The target was phosphopantothenate--cysteine ligase 2 from Oryza sativa subsp. japonica.

Target sequence: MAADPTTGGGEAESFFRAAPPLRDQDRVAGDLADFVARHSGSGGGGRLAGVVCVTSGGTTVPLEQRCVRYIDNFSSGQRGAASTEYFLKAGYAVIFIYRRGSKQPYCRFLPEDSFLDLFELGEESDIQVPESHAAVVKTAIRNYRKAIDEGLLLKLPFTTIFEYLQLLQMVGTAMNCLGRQGMFYLAAAVSDFYVPWESMAKHKIESASGPLNMQLNQVPKMLFILRKQWAPSAFCVSFKLETDPDILLQKAEAALRKYGMNVVVANELANYKDVVVMVTSNGRTTVRRPSKEDDVEEQLIDLLVEMHSEHIMQLNQDVHKLT

Starting nanobody (VHH), numbered sequentially: EVQLVESGGGVVQPGGSLRLSCAASGFTFSTYALYWYRQAAGIERELIASIYRGGSTNYVDSVKGRFTISRDNSENTMYLQMNSLRAEDTGLYYCATPYWLSGKWEDYWGQGTLVTVSS

Modelled complex:
Amino acid sequence: MAADPTTGGGEAESFFRAAPPLRDQDRVAGDLADFVARHSGSGGGGRLAGVVCVTSGGTTVPLEQRCVRYIDNFSSGQRGAASTEYFLKAGYAVIFIYRRGSKQPYCRFLPEDSFLDLFELGEESDIQVPESHAAVVKTAIRNYRKAIDEGLLLKLPFTTIFEYLQLLQMVGTAMNCLGRQGMFYLAAAVSDFYVPWESMAKHKIESASGPLNMQLNQVPKMLFILRKQWAPSAFCVSFKLETDPDILLQKAEAALRKYGMNVVVANELANYKDVVVMVTSNGRTTVRRPSKEDDVEEQLIDLLVEMHSEHIMQLNQDVHKLT
Amino acid sequence: EVQLVESGGGVVQPGGSLRLSCAASGFTFSTYALYWYRQAAGIERELIASIYRGGSTNYVDSVKGRFTISRDNSENTMYLQMNSLRAEDTGLYYCATPYWLSGKWEDYWGQGTLVTVSS
Repeated sequence: MAADPTTGGGEAESFFRAAPPLRDQDRVAGDLADFVARHSGSGGGGRLAGVVCVTSGGTTVPLEQRCVRYIDNFSSGQRGAASTEYFLKAGYAVIFIYRRGSKQPYCRFLPEDSFLDLFELGEESDIQVPESHAAVVKTAIRNYRKAIDEGLLLKLPFTTIFEYLQLLQMVGTAMNCLGRQGMFYLAAAVSDFYVPWESMAKHKIESASGPLNMQLNQVPKMLFILRKQWAPSAFCVSFKLETDPDILLQKAEAALRKYGMNVVVANELANYKDVVVMVTSNGRTTVRRPSKEDDVEEQLIDLLVEMHSEHIMQLNQDVHKLT
Repeated sequence: EVQLVESGGGVVQPGGSLRLSCAASGFTFSTYALYWYRQAAGIERELIASIYRGGSTNYVDSVKGRFTISRDNSENTMYLQMNSLRAEDTGLYYCATPYWLSGKWEDYWGQGTLVTVSS
């Protein structure tokens, strides 16, 4: 049963109070403050697109404070990584909150278990990229360096549900100053339950004691808090994945209303790479990739950027009419 | 306790120069961006210059080429070198930094230092 969004504030405070400190918090906060300041208001007429927070990969739930074991809410991070590339192409600055080890922007082509296949020894033992990969690698390097060196991509890693939600809180509240120019693209697979940090065993749990009984608390529904408290003017996109297509769109529409999302992207497990359905208050839009060589994310992001632009312009039109 | 203290303001003739300082304490200075704002009488504070933790800078058009922001992380001090001052530069100058504490972003401000440009 989903948590009641109207009561999530107190649960959120309890969650953060029970969480361990965020690793490298001051450095992360400094990087984020710089990034948001660089992209707020100061660019003038030259930056019309926006700033998007993309979440990617899956969270873990540690079972011990010195974590040997955890529950994993797996996601490869493909959607978040691909979407980030298309947002950057569309002129967005991107804050990429990602699971350590997940797919990365511009690096989706890399072989997971055969990384050295991208390299060969040339004459005099020089390290080279084989001709079969050279064009793809060169393009990836150019795009990545441009995004980083121009300050358009900020990467914030997580592993645990605690780190994820602490980063989301920091980013969500920081992006509030962007108003309607901020977007949230929440593609990460987020755990529904967690073990409060103070309640964890400090050391490895012994298996010889028989069945393990654990009490898990529900993770607060941070979509409601993000939408209502942290960044209420931002354009918010969330994802819904189901195996049953008959109930998928109903659940996506319910989530849209319940959390006040601007878009809920509905996915069927069987074909989520090929087709998605964008659910809005105005209806449903099916997005289908032209071939298996294409990314469904290309058209999805194009449509989201268009909708976000309209979201921004509605405020501007209202201000203009009042004058 | 986060503290920002400005100094170096004064009275100067048009075309003159001043150097403002902002001494910081109570936080890890090198990890945060720092800003200069100015406020003329009856007007809201205006951001005029930014310096980011990596040393890059940004300026509003009205001060580009005349003002230079810098920082010295070893002295926990930010500076604003103001050249070719004009009457419209008159105002109270503040340094500021955002800081993340206990689930919130807080803006910390100095008390300001007065710059008067008059003939």

All structures and changes in binding described here were predicted by computation, not measured in the laboratory.

## Candidate 1

The binder was modified through G to S at position 54 and W to Y at position 105, and its predicted affinity fell below that of the starting design, the first reference. In CDR3, W105 had rested against target A29, L32, A33, M170, T173 and A174, hydrogen bonding to T173 and the M170 backbone. Binder G54, in CDR2, had made no stable contact. The mutant could not be placed reliably.

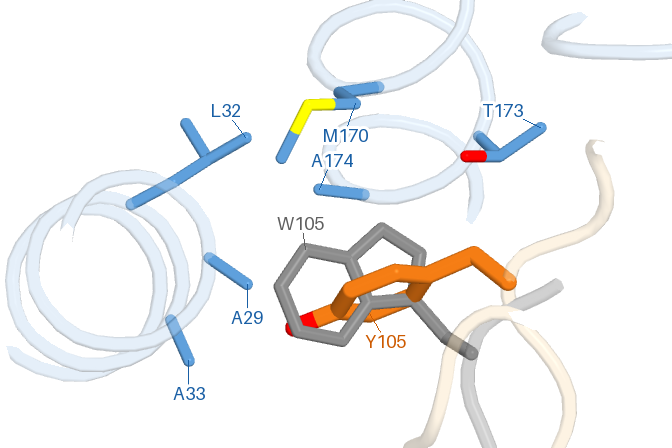
W to Y at position 105 beside target A29, M170 and T173, with the old side chain gray, the new one orange and target residues blue. In every panel, a dashed line is a polar contact in that particular model; the description keeps to bonds found in a majority of the models.

## Candidate 2

It seemed that Y to W at position 52 and W to Y at position 105 left predicted affinity lower. In CDR2, Y52 had lain against target D34 and R38, so two aromatic contacts changed together. No dependable binding mode emerged to separate their effects.

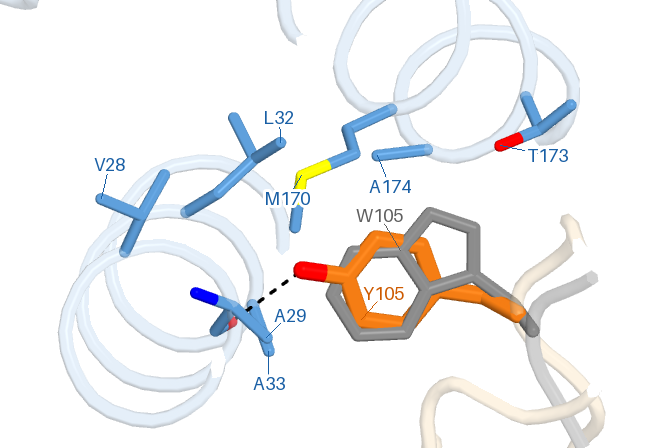
W to Y at position 105 near target L32, A33 and M170.

## Candidate 3

With S to D at position 30 and W to Y at position 105 introduced, modelled affinity fell. The complex was again uncertain. Since S30 in CDR1 had no lasting contact to lose, suspicion rested on replacing tryptophan's broad ring system.

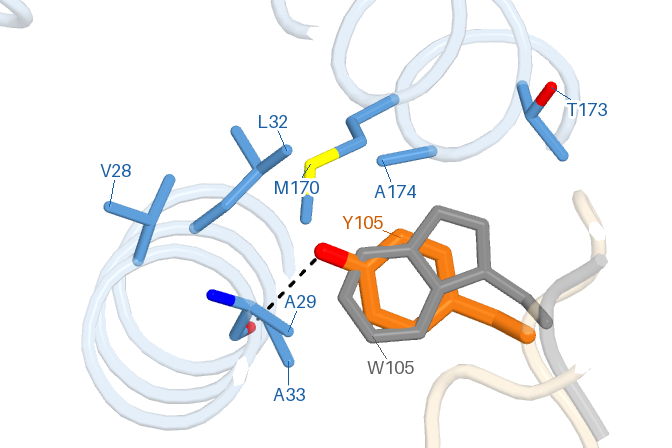
W to Y at position 105 near target A29, T173 and A174.

## Candidate 4

For predicted binding, S to E at position 56, W to Y at position 105 and D to Y at position 107 were detrimental. In CDR2, S56 had hydrogen bonded to target R38, while D107 in CDR3 had no regular partner. Glutamate can pair with arginine, but no trustworthy structure supported that here.

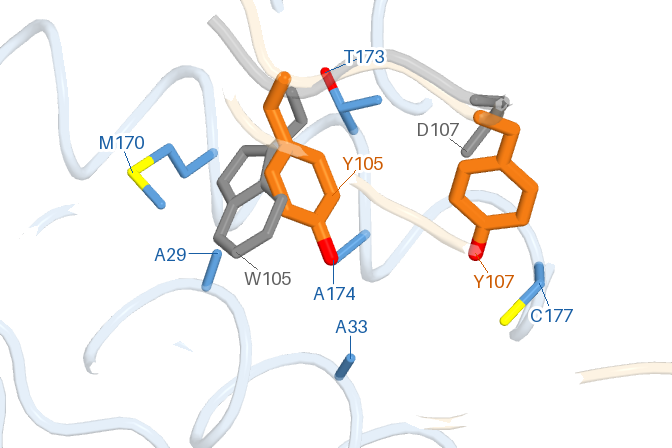
W to Y at position 105 and D to Y at position 107 with target M170, T173 and C177, the old binder overlaid on the new pose.

## Candidate 5

The mutations were Y to F at position 99 and W to Y at position 105, and computed affinity dropped. In CDR3, Y99 had only grazed target D26. The mutant's placement was doubtful, and binder Y105 remained the common feature of every loss so far.

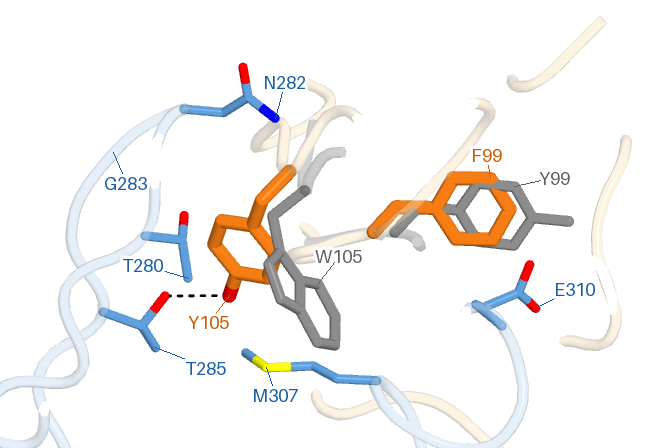
Y to F at position 99 and W to Y at position 105 with target T280, N282 and M307, the old binder overlaid on the new pose.

## Candidate 6

It appeared that A to G at position 33 and W to Y at position 105 left predicted affinity slightly higher. In CDR1, A33 had scarcely reached target D34, whereas glycine bonded to it through the backbone. Binder Y35 also gained a hydrogen bond to target D34, and binder R53 settled against target G30.

Binder Y105 kept most of tryptophan's packing but lost target T173, and hydrogen bonded to the backbone of target A29 instead of M170. Glycine's flexibility may have allowed a fit that compensated for the smaller ring. This became the reference.

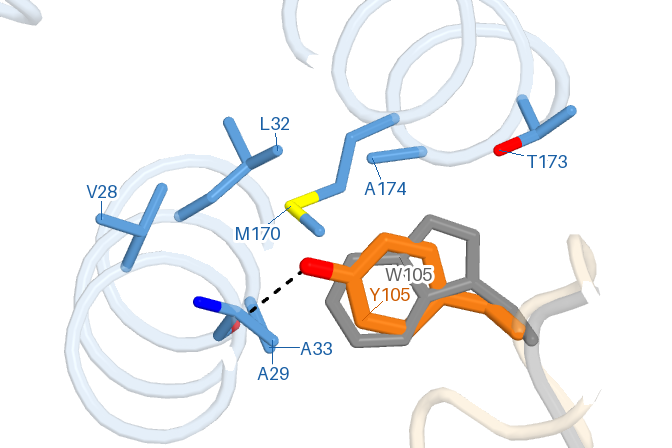
W to Y at position 105 among target A29, L32, A33 and M170.

## Candidate 7

With G to A at position 33, S to D at position 56 and N to Y at position 58 introduced, expected affinity fell sharply, and no convincing complex formed. Binder S56 had only brushed target R38, and N58 in CDR2 had no stable contact. The clearest interaction at stake was binder G33's backbone bond to target D34.

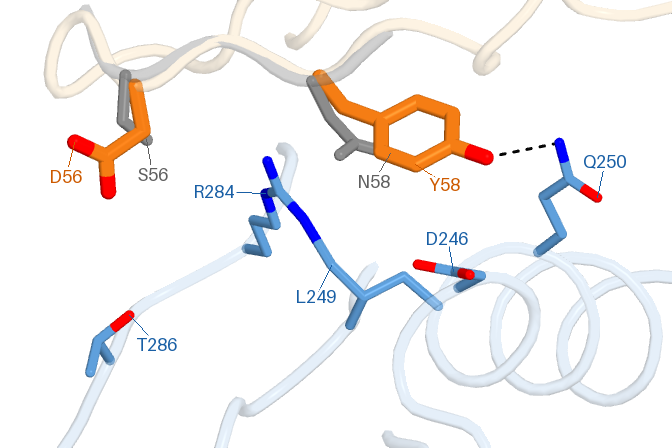
S to D at position 56 and N to Y at position 58 with target D246, Q250 and R284, the old binder overlaid on the new pose.

## Candidate 8

For modelled binding, G to A at position 33, S to D at position 56 and K to E at position 104 were strongly detrimental. K104 in CDR3 had not engaged the target consistently. The new contacts were uncertain, but binder A33 and Y105 were again paired, as in every earlier loss.

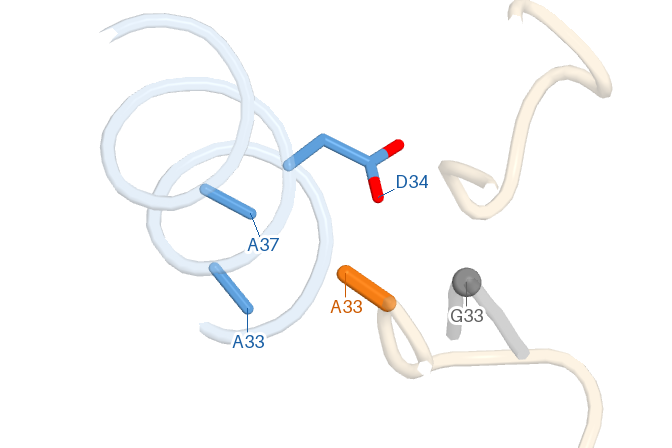
G to A at position 33 beside target A33, D34 and A37.

## Candidate 9

The binder was altered through T to N at position 31 and G to A at position 33, and predicted affinity dropped steeply, with no reliable placement. In CDR1, T31 had only skimmed target D26 and G30. This loss needed no mutation at position 56, strengthening the inference that binder A33 and Y105 suited each other poorly.

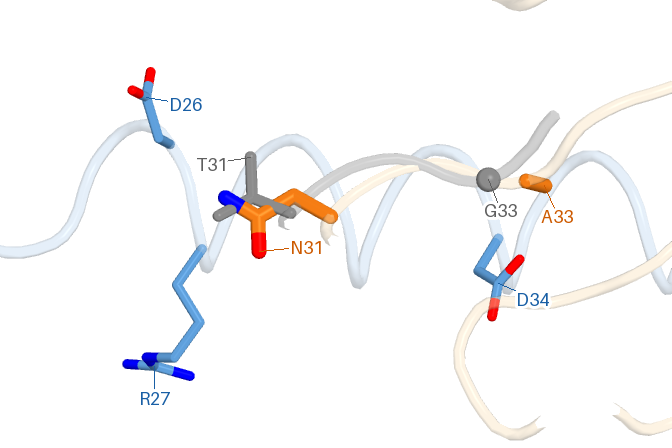
T to N at position 31 and G to A at position 33 with target D26, R27 and D34.

## Candidate 10

Together, S to D at position 30, T to R at position 31, G to V at position 33, G to E at position 54 and L to T at position 101 left predicted affinity far higher. Binder R31 formed a salt bridge with target D31 and lay against R27 and G30, despite R27's like charge. Binder V33 traded glycine's backbone bond for packing against target D34 and A37, so bulk alone could not explain alanine's poor showing.

Binder D30, E54 and T101 made no stable contacts. Binder T28 and Y32 gained hydrogen bonds to target D26, while Y35 lost its contacts with target D34 and A37, and R53 left target G30. A better seated CDR1 plausibly drove the gain, though no mutation was isolated. All five entered the reference.

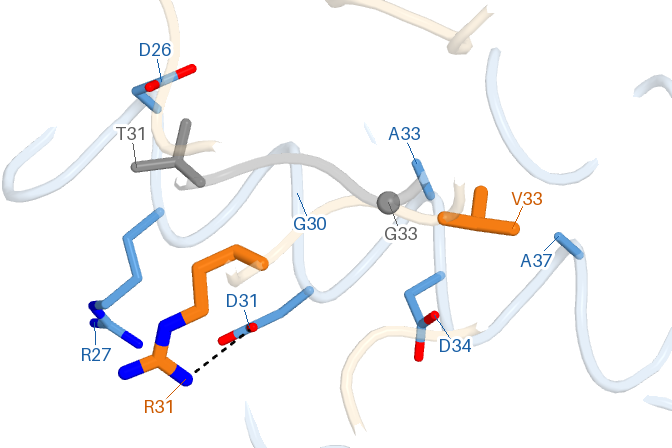
T to R at position 31 and G to V at position 33 beside target R27, D31, D34 and A37.

## Candidate 11

With P to L at position 98 introduced, computed affinity fell greatly. This CDR3 proline had sat against target A33, whereas leucine met L322 and T323 at the target's C terminus. Binder T28 lost its bonds to target D26, and binder R31 its packing against target G30. Proline's rigid ring may have held the loop in a shape suited to the original site.

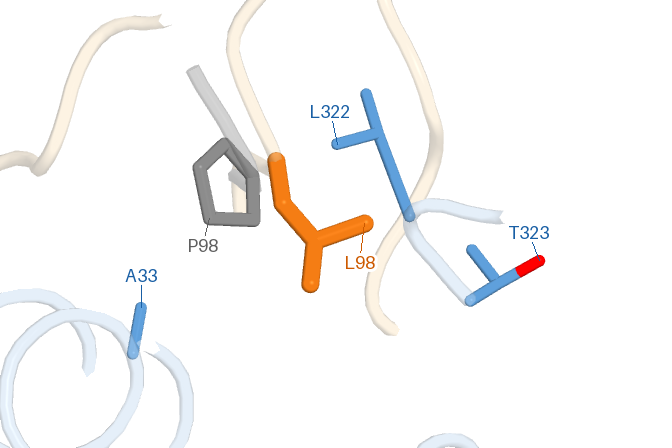
P to L at position 98 with target A33, L322 and T323.

## Candidate 12

For predicted binding, G to K at position 55, N to K at position 58 and S to G at position 102 were beneficial. None of the old residues had a consistent contact. The longer K58 reached the backbone of target R38 and also hydrogen bonded to target S42, the likeliest source of the gain. Binder K55 remained unengaged, and G102 just grazed target Q169. All three joined the reference.

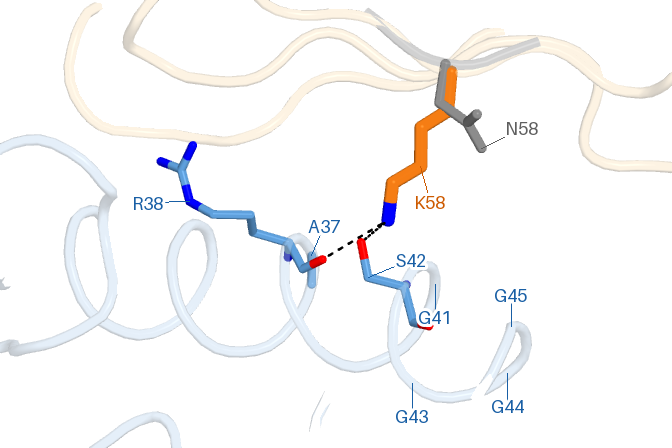
N to K at position 58 beside target R38, G41 and S42.

## Candidate 13

The binder received F to Y at position 27, K to V at position 58 and Y to L at position 105, and modelled affinity plunged, leaving no credible complex. In CDR1, F27 had hardly met target D26. Valine and leucine could not reproduce the side-chain hydrogen bonds of binder K58 and Y105, so either replacement might have been costly.

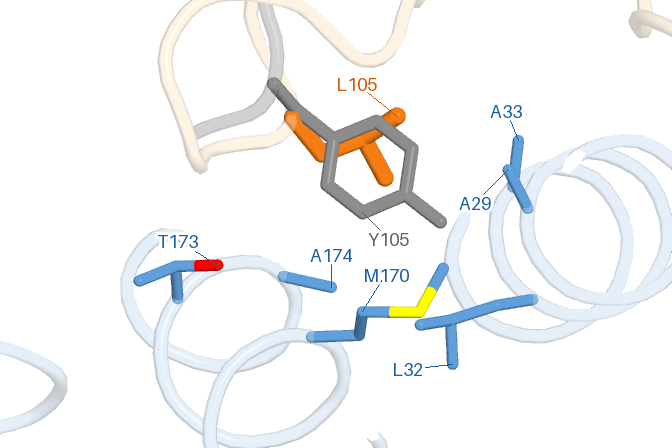
Y to L at position 105 with target A29, L32 and M170.

## Candidate 14

It seemed that T to V at position 97 and G to E at position 102 left predicted affinity much lower. In CDR3, T97 had no stable target contact and G102 only a marginal one with target Q169. The mutant's placement was unreliable, and the contacts did not explain the loss.

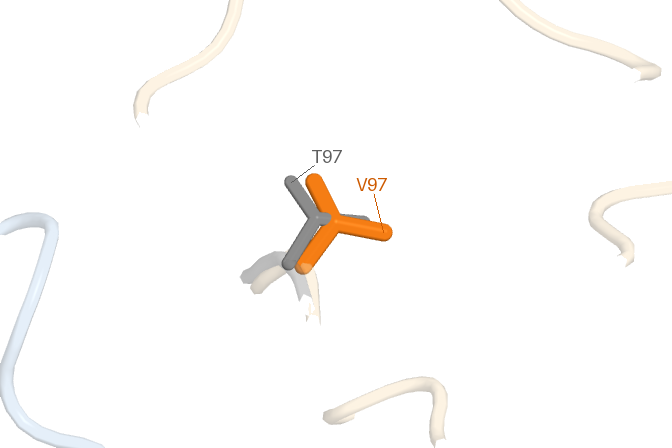
T to V at position 97, the old binder overlaid on the new pose, with no target residue close enough to draw.

## Candidate 15

With E to D at position 54, T to K at position 101, G to E at position 102 and Y to W at position 105 introduced, expected affinity rose slightly. Binder W105 gave up tyrosine's bond to target A29 but recovered packing against T173 and hydrogen bonds to T173 and the M170 backbone.

In the reference, binder E54 had formed a salt bridge with target R38 while lying near the like-charged target D34. The shorter aspartate kept the bridge without that close approach. Either change could have helped, while binder K101 and E102 had no regular partners. All four were carried forward, showing that E102 was tolerable in this setting.

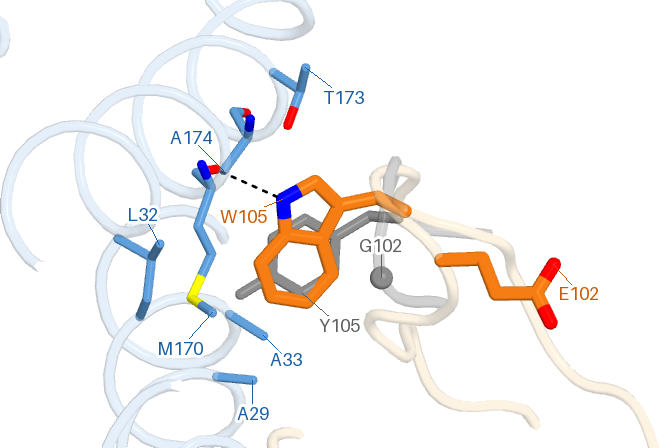
Y to W at position 105 and G to E at position 102 with target A29, M170 and T173.

## Candidate 16

For computed binding, Y to V at position 52, K to Q at position 58 and P to L at position 98 were severely detrimental. Binder Y52 had covered target D34, A37 and R38, but valine reached only D34. Binder Q58 touched target R38 without lysine's bond to its backbone, and L98 scarcely met target A33. The binder shifted, and its T28 lost hold of target D26. Leucine had already been harmful alone, so the cost of the other two remained unclear.

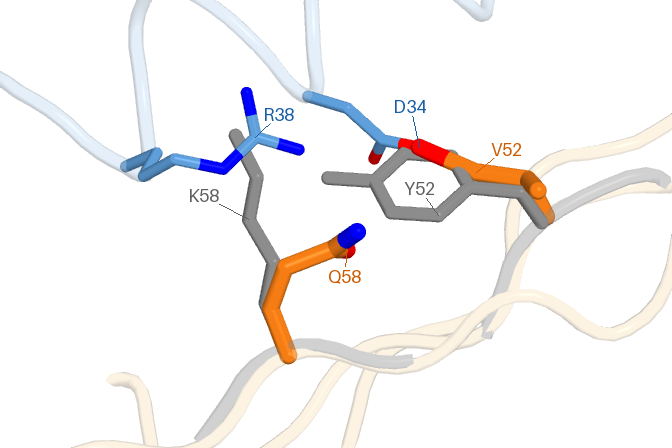
Y to V at position 52 and K to Q at position 58 with target D34 and R38, the old binder overlaid on the new pose.

## Candidate 17

The binder was modified through Y to F at position 52, D to E at position 54 and S to T at position 56, and predicted affinity held roughly steady. Binder F52 kept tyrosine's packing, suggesting the hydroxyl was dispensable, and T56 preserved the hydrogen bond to target R38. Binder E54 retained the salt bridge to that arginine but again approached target D34. The reference stayed unchanged.

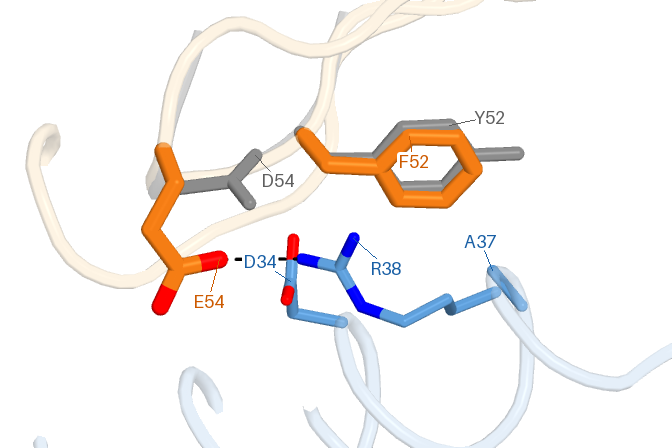
Y to F at position 52 and D to E at position 54 beside target D34, A37 and R38.

## Candidate 18

It appeared that D to E at position 54 and S to V at position 56 left modelled affinity far lower. Both the salt bridge and the hydrogen bond from these positions to target R38 disappeared, as did binder R31's bridge to target D31. Glutamate had just been tolerated alongside threonine, which resembles valine in shape, so the missing hydroxyl at position 56 was the likelier cause.

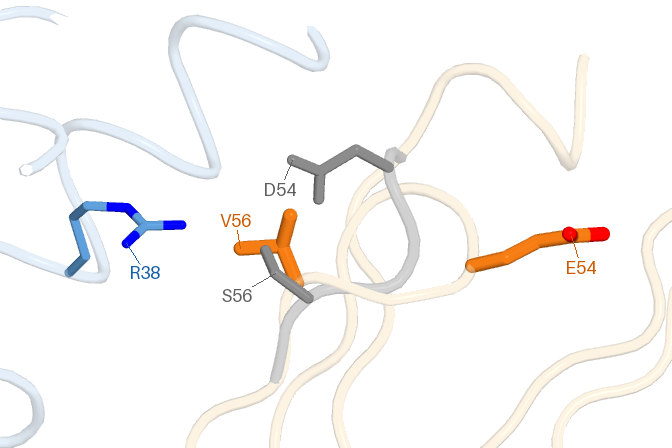
S to V at position 56 and D to E at position 54 with target R38, the old binder overlaid on the new pose.

## What the predictions favored

Candidate 15 was the best design overall, with a confidently modelled interface and predicted binding far better than at the start.

Final sequence: EVQLVESGGGVVQPGGSLRLSCAASGFTFDRYVLYWYRQAAGIERELIASIYRDKSTKYVDSVKGRFTISRDNSENTMYLQMNSLRAEDTGLYYCATPYWKEGKWEDYWGQGTLVTVSS

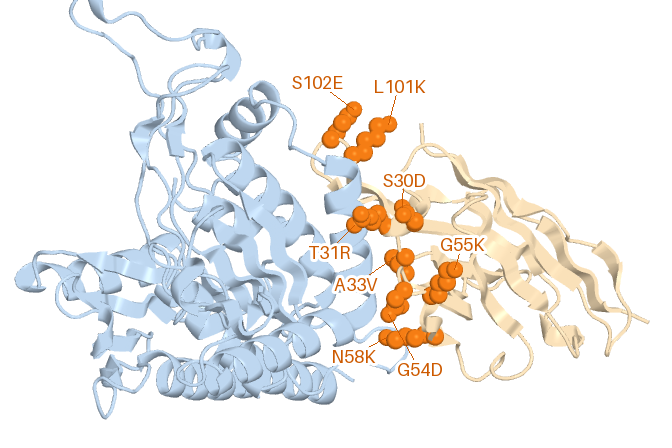
The whole final complex, with the target pale blue, the binder pale orange and side chains that differ from the start as orange spheres.

The predictions favored large aromatics on the target's helical patch around A29, L32, A33 and M170. Binder W100, never varied, and W105 supplied them, with P98 against target A33. Tyrosine at position 105 served in designs with glycine or valine at binder position 33.

Along the target's charged residues, they favored matched polar partners with close packing. In CDR1, T28 and Y32 hydrogen bonded to target D26, R31 paired with target D31, and V33 rested against target D34 and A37. In CDR2, R53 also paired with target D31. Target R38 was best surrounded by an aromatic at binder position 52, an acid at 54, a small hydroxyl side chain at 56 and a lysine at 58 reaching its backbone.

The clearest thing to avoid in the binder was leucine at position 98, the only mutation tested alone. Combined mutations also argued against pairing A33 with Y105, and against valine at position 56. More tentatively, the predictions disfavored valine at positions 52, 58 and 97, and leucine at 105.